The target is the Fur family iron response transcriptional regulator from Novispirillum itersonii.

Target sequence: MPLPALPVGQPIAAFLRRHNIKPSRQRLAILKTLQETNGSHITPEAFHRNLTAAGHGLSVGTVYNTLNQLTEAGLLRRLVYQDRHWFSLDPARRLHVFNETSGHLEDIPLPGMADLPTVDSPPGYEVTDVDVFVRVRIRR

Starting antibody Fv, numbered sequentially along each chain: VH: QVQLVQSGAEVKKPGASVKVSCKASGYIFDFYYIHWVRQAPGQGLEWIGKIFPIPRETHFNQKFEDRATLTVDRSTSTVYMELSSLRSEDTAVYYCAKSDGGGLDYWGQGTTVTVSS VL: DIQMTQSPSSLSASVGDRVTITCRTSGNIGRNLAWYQQKPGKAPKLLIYNADSLADAVPSRFSGSGSGTDYTLTISSLQPEDFATYYCQHSNNYSSTFGGGTKVEIK

Here is the predicted structure of the unmutated complex.
Amino acid sequence: MPLPALPVGQPIAAFLRRHNIKPSRQRLAILKTLQETNGSHITPEAFHRNLTAAGHGLSVGTVYNTLNQLTEAGLLRRLVYQDRHWFSLDPARRLHVFNETSGHLEDIPLPGMADLPTVDSPPGYEVTDVDVFVRVRIRR
Amino acid sequence: QVQLVQSGAEVKKPGASVKVSCKASGYIFDFYYIHWVRQAPGQGLEWIGKIFPIPRETHFNQKFEDRATLTVDRSTSTVYMELSSLRSEDTAVYYCAKSDGGGLDYWGQGTTVTVSS
Amino acid sequence: DIQMTQSPSSLSASVGDRVTITCRTSGNIGRNLAWYQQKPGKAPKLLIYNADSLADAVPSRFSGSGSGTDYTLTISSLQPEDFATYYCQHSNNYSSTFGGGTKVEIK
């Protein structure tokens, strides 16, 4: 899964500066680990474990602060679902699949699902965004 | 082991405020909501609200939105629930609970708040 | 706002009985429903989440079912330790509501 906001052939440090994020060894490690992540959604806890397994002893606070900085820069998108915070590595994605068997948001193909549903604005309101969550489970 | 330990019982007069603490341990505090639920004597459970530690995010039952405040101290893994303008109807046991995956899987022991003149 | 109607408000049963408790909602809640057990003087204990998923360390005699606006908690063979009050709960990203409770008493 590509990190959709990271341009091909550019150094991570230059990319961070372009988005008004001061480069640091810790932030470079986080972005490199995001690029290596399987799937389009992470939780902070699972991501912190992946950083630790890769040899980066970063604090929980540093990890979460950096993920939020990337979100504010439009490079990630934070979602709230199932009373959990998720970060989407594809900030344009609006269709999400929740696997009830695993308890995770996963990249499971949905046959015949091409576009988001159209939602009419309520009178006096403007629809600004739509997220669709599809729940699946492994057949028993 | 996941534990939520709450502050002790409180006795208050009408019009006062109460602040109940909930100290969490055994999990990474920053990654989960803490919910607050109360139960008046002989009554059912009533949801008050929830807080996410960082970025700080709160949601309230509309009934309490004007009187309840939720805060965190991340350095001590502690959530605080403050209820102002107390009435006798606010006499209840107040619980904090940790959320995971659509359910409240760990609960504090409860804090009795008594409001009497 | 979703309203939760739990029934019956109480019931009497014997050890070994099959017990069914229902929770009806004023609108479709998409299976965002949990069940809790509470004994006097104790905090509630999570039994079921997402309508039919069994929480950790909960005996398999407990099961949940339902969709849309109608949900059910079933105890297949009531044990002495199951005499308690049971609550359903709906949640979304912004709010939560509990049902009124069902007290299960020994006959």

All structures and binding effects described here come from computation rather than measurement.

What happens when VL G30Y and VL R31D are made together?

Predicted binding is about the same, so the starting design remains the incumbent, the best design so far. VL Y30 keeps glycine's backbone hydrogen bond to target R135, which needs no particular side chain. VL D31 removes a positive charge near target R137, but VL D52 now lies near the similarly charged target E100, and VH I54 loses its backbone hydrogen bond to target Y64. The gains and losses may cancel.

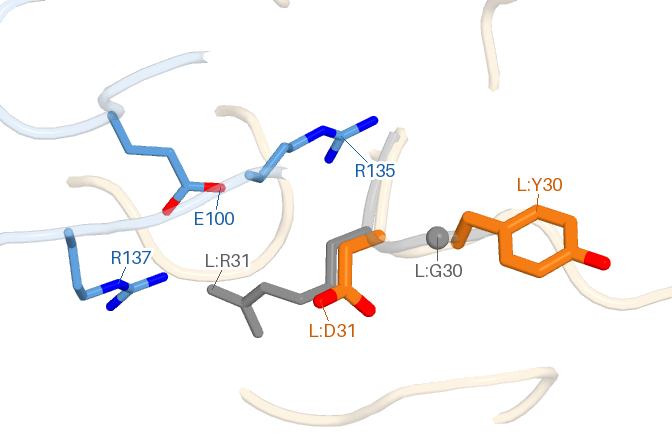
VL G30Y and R31D are shown with old side chains in gray, new ones in orange, and target E100, R135 and R137 in blue. Throughout, dashed lines are the polar contacts of just the one model drawn; a bond that most other predictions lack is treated as absent in the text.

How does the design respond to VH F31T?

The swap leaves predicted binding essentially unchanged and is not kept. Phenylalanine rests against target P44, E45 and V60, whereas threonine settles against target Y64. That alternative contact may make up for the lost ring.

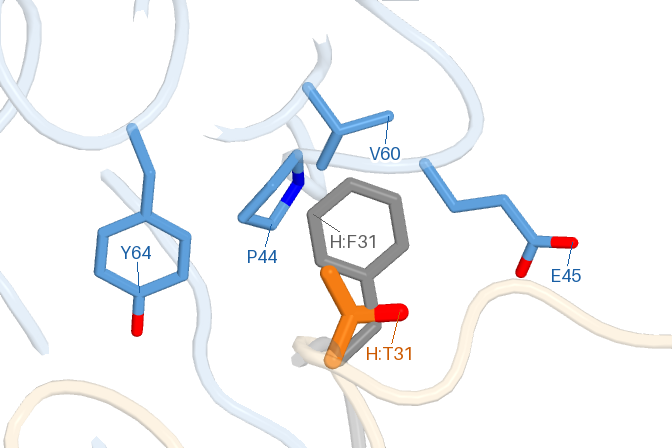
VH F31T is shown with target P44, E45, V60 and Y64.

What comes of pairing VH H35R with VH D100Q?

This step is computed to be roughly neutral, and the incumbent stays. Arginine turns the hydrogen bond to target D83 into a salt bridge, while glutamine gives up the salt bridge to target R84. VL D52 also approaches target E100. One charge pair appears to be traded for another, although neither swap is tested alone.

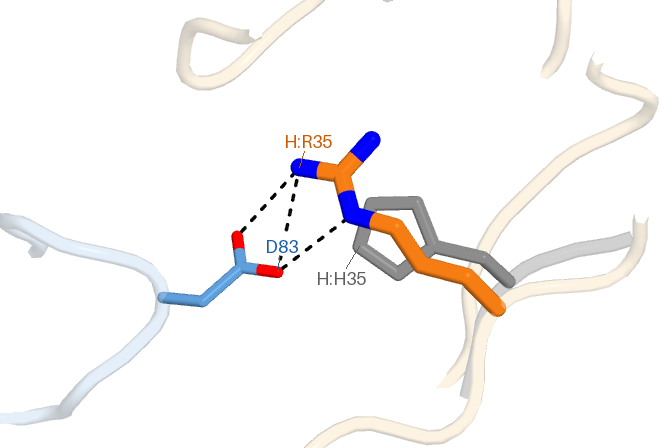
VH H35R is shown beside target D83.

What does VH F31N do?

It is predicted to impair binding and is discarded. Asparagine stays against target E45 but leaves target P44 and V60, and VH Y33 loses contact with target V80. Unlike threonine, it has no methyl group and finds no substitute contact on target Y64, suggesting that this CDR-H1 position needs some nonpolar packing.

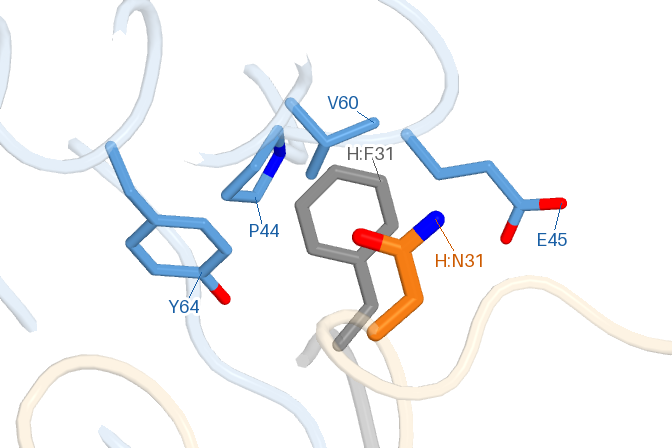
VH F31N appears among target P44, E45, V60 and Y64.

How does VH G101I, in CDR-H3, affect the design?

The swap is predicted to improve binding and yields a new incumbent. Glycine only grazes target Q82 and R84, while isoleucine packs against both and reaches target F98. The backbone of neighboring VH G102 also gains a hydrogen bond to target Q82. The branched hydrophobic side chain probably fills space that glycine leaves empty.

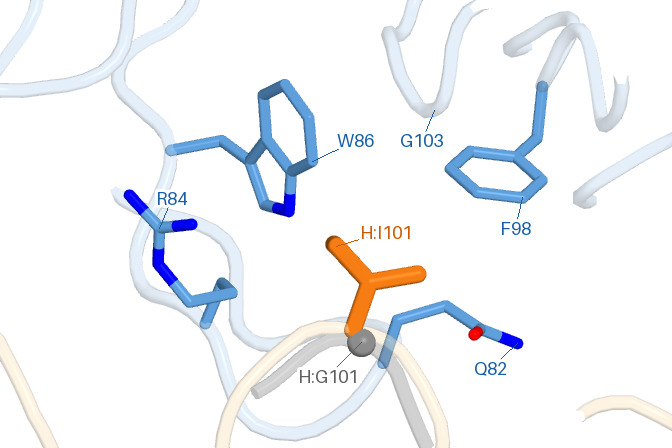
VH G101I is drawn with target Q82, R84, W86, F98 and G103.

With VH I101 in place, what is the effect of VL G30M?

Modelled binding hardly moves, so glycine stays. Methionine makes the same backbone hydrogen bond to target R135 and adds no side-chain contact. Elsewhere, the backbone bond from VH I54 to target Y64 disappears without evident cost.

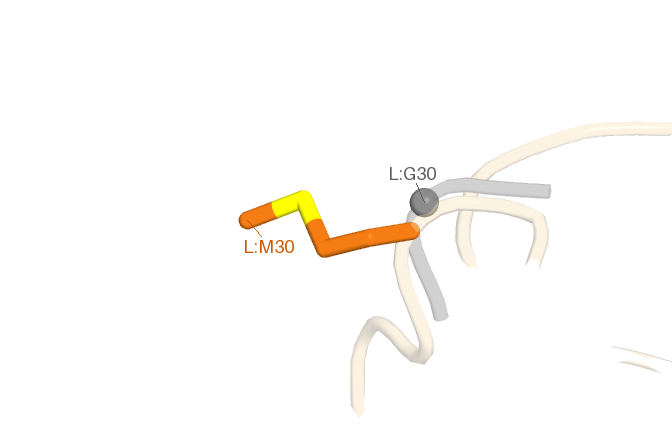
VL G30M is shown with no target residue near enough to draw.

What follows from combining VH I28Y and VH F31L?

Together they are predicted to improve binding, and both enter the incumbent. VH Y28 keeps isoleucine's contact with target V60 and extends to target E45. VH L31 covers target P44, E45, V60 and Y64, just as phenylalanine does in the preceding incumbent, while VH E57 loses a hydrogen bond to target H85. Tyrosine's wider reach is a plausible cause, but the credit cannot be divided between the swaps.

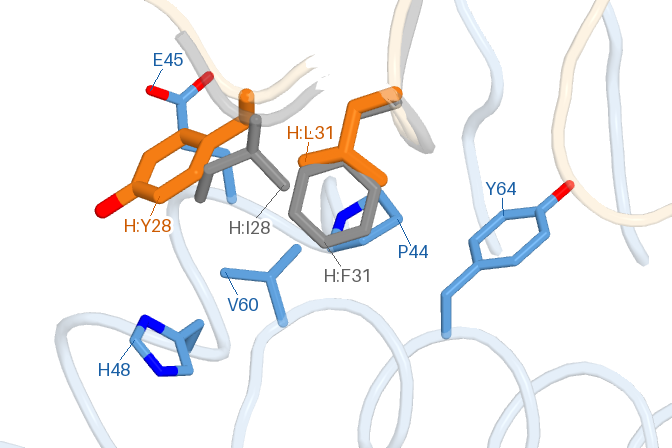
VH I28Y and F31L are shown with target P44, E45, H48, V60 and Y64.

How does VH Y32S fare?

Serine here is predicted to impair binding, and tyrosine is retained. The tyrosine hydrogen-bonds to target E45 and lies against target R84, whereas serine makes no lasting contact. VH D100 also loses its salt bridge to target R84, and VH I101 comes away from target Q82 and R84, although VH E57 regains its bond to target H85. The ring may therefore help organize nearby CDR-H3 contacts.

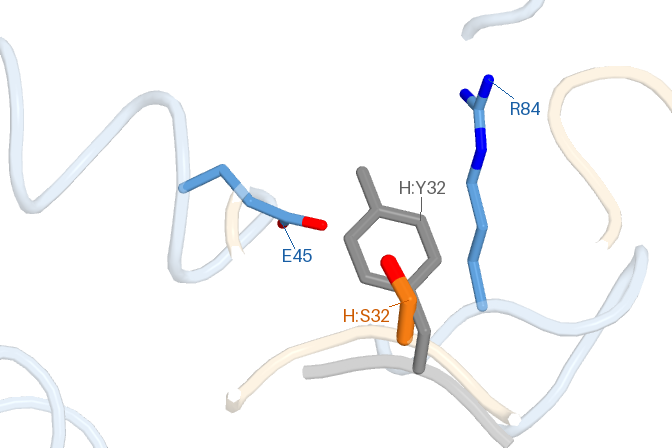
VH Y32S appears with target E45 and R84.

What does VL G30M do when tried on the current incumbent?

Once again, no real change in binding is predicted, and the swap is dropped. The backbone hydrogen bond to target R135 persists and nothing new forms, consistent with a position that works through its main chain.

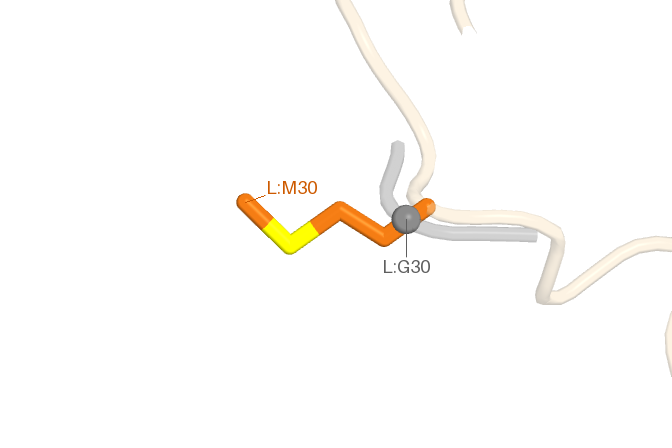
VL G30M is drawn without target residues, as none lies close enough.

What is the result of VH E57N, in CDR-H2?

This step is expected to impair binding, so the incumbent stands. Its glutamate forms a salt bridge with target R78, while the shorter, neutral asparagine merely brushes target H85. VH Y28 gains contact with target H48, but VH P55 leaves target Y64, and backbone hydrogen bonds from VH I54 to target Y64 and VH G102 to target Q82 vanish. Both the missing charge and these wider shifts may contribute.

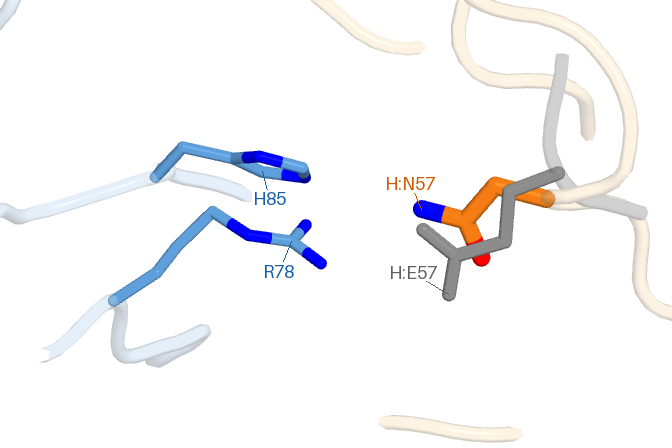
VH E57N is shown with target R78 and H85.

In the same loop, how does VH P55I turn out?

It is predicted to improve binding and is carried forward. Isoleucine lies against target Y64, as proline does. VH Y28 picks up target H48, and VH I54 loses its backbone hydrogen bond to target Y64. These contacts do not clearly explain the gain, though a larger hydrophobic side chain or a less constrained backbone might fit better.

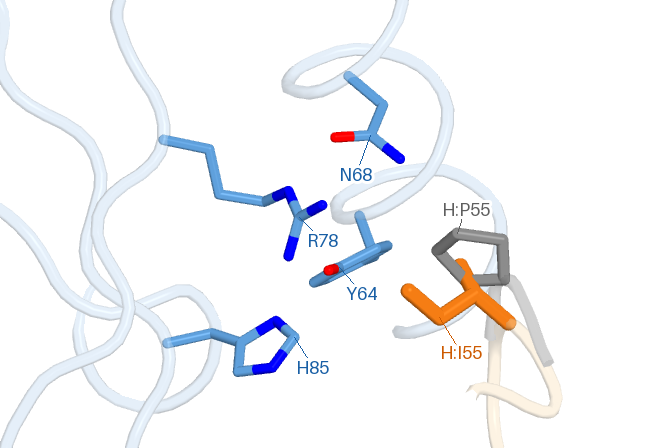
VH P55I appears with target Y64, N68, R78 and H85.

What happens with VH Y33L?

Leucine is predicted to impair binding, so the incumbent is unchanged. Tyrosine packs against target D83 and H85 and hydrogen-bonds to the latter. Leucine keeps only the contact with target D83, and VH G102 loses its backbone bond to target Q82. Hydrophobic bulk alone seems insufficient here.

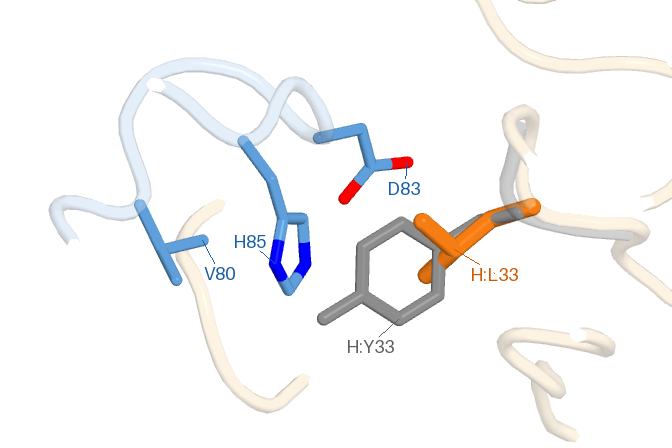
VH Y33L is drawn with target V80, D83 and H85.

And what about a small polar residue there, with VH Y33S?

This swap is also computed to impair binding and is set aside. Serine forms a hydrogen bond to target D83 but loses both interactions with target H85. Since leucine and serine share that loss, tyrosine's value probably lies in reaching the histidine with both a ring and a hydroxyl.

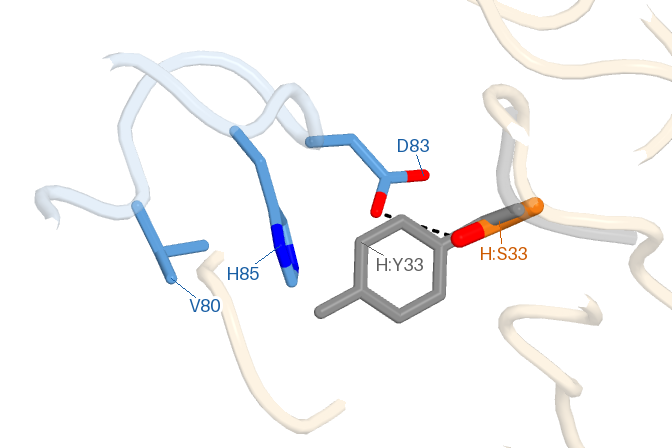
VH Y33S is shown with target V80, D83 and H85.

What effect does VL R31T have?

Predicted binding stays about level, and the incumbent keeps arginine. Threonine removes the positive charge near target R137 and both packs against and hydrogen-bonds to target R135, which gains a bond from VL N50 as well. These changes look favorable, so the contacts leave the neutral result unexplained.

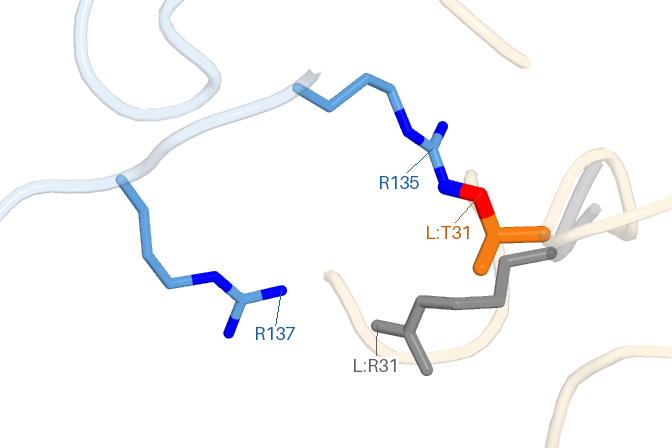
VL R31T appears beside target R135 and R137.

How does the design take VH E57Y?

The swap is predicted to impair binding and is not adopted. In this incumbent, glutamate only skims target R78 and H85, and tyrosine finds no stable partner. VH I54 gains contact with target V60, but VH Y33 stops packing against target H85. With no firm salt bridge to lose here, the asparagine and tyrosine results together suggest that glutamate supports the surrounding contacts or offers a looser attraction to target R78.

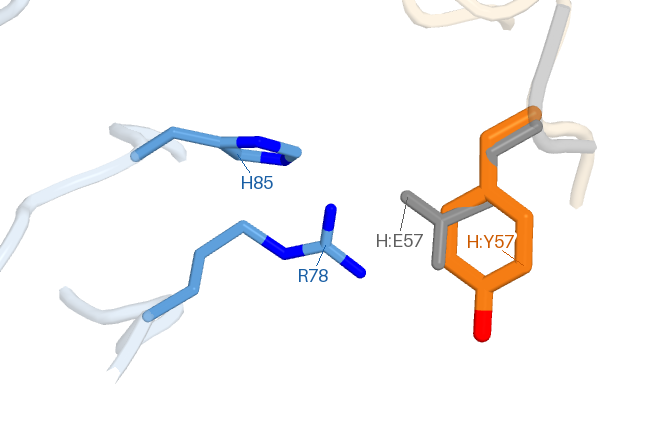
VH E57Y is drawn with target R78 and H85.

What happens when VH E57Y is joined by VH I101S?

The pair is predicted to impair binding severely, and neither swap is kept. VH Y57 again lacks a steady partner, while VH S101 gives up isoleucine's packing against target Q82 and F98 and only grazes target Q82 and R84. VH Y33 loses both interactions with target H85, and VH G102 loses its bond to target Q82. The drop exceeds that for VH E57Y alone, supporting a role for hydrophobic bulk at VH position 101.

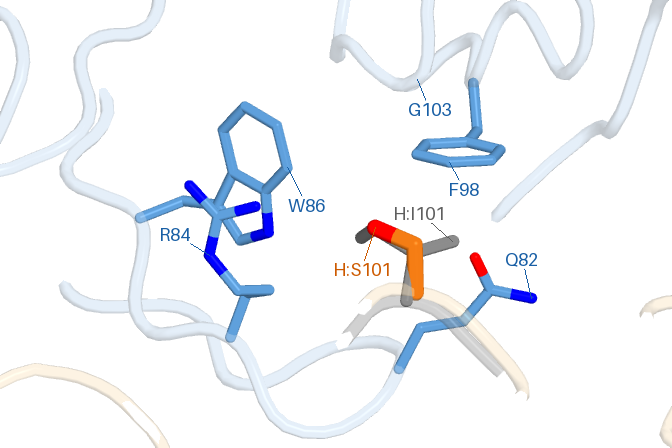
VH I101S is shown with target Q82, R84, W86, F98 and G103.

The best design overall carries VH I28Y, F31L, P55I and G101I, with VL unchanged. It is predicted to bind far better than the start, and its interface is modelled with confidence.

Final design: VH: QVQLVQSGAEVKKPGASVKVSCKASGYYFDLYYIHWVRQAPGQGLEWIGKIFPIIRETHFNQKFEDRATLTVDRSTSTVYMELSSLRSEDTAVYYCAKSDIGGLDYWGQGTTVTVSS VL: DIQMTQSPSSLSASVGDRVTITCRTSGNIGRNLAWYQQKPGKAPKLLIYNADSLADAVPSRFSGSGSGTDYTLTISSLQPEDFATYYCQHSNNYSSTFGGGTKVEIK

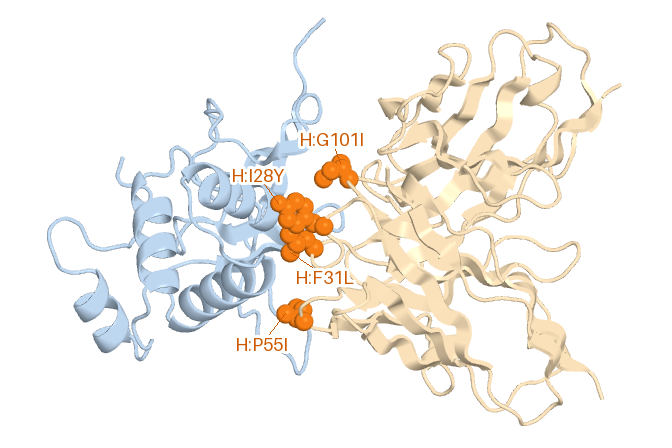
The whole final complex is shown with the target in pale blue, the binder in pale orange, and side chains that differ from the start as orange spheres.

For this target, the predictions favor hydrophobic packing around a retained polar network. The packing comes from a bulky nonpolar residue such as VH I101 against target Q82 and F98, from VH F52, I54 and I55 around target Y64, and from the aromatic and aliphatic pair VH Y28 and L31 across target P44, E45, H48, R49 and V60.

In the polar network, they favor tyrosines at VH positions 32 and 33, the first for target E45 and R84 and the second for target D83 and H85, along with glutamate at VH position 57. Target D83 also takes hydrogen bonds from VH H35 and S99 and a salt bridge from VH K50, while target R84 pairs with VH D100. VL N32, N50 and N93 hydrogen-bond to target R135, Q82 and V80, respectively, though these positions are untested.

The predictions argue against asparagine at VH position 31, smaller residues in place of VH Y32 or Y33, asparagine or tyrosine at VH position 57, and glycine or serine at VH position 101. The swaps tried at VL positions 30 and 31 offer no predicted gain.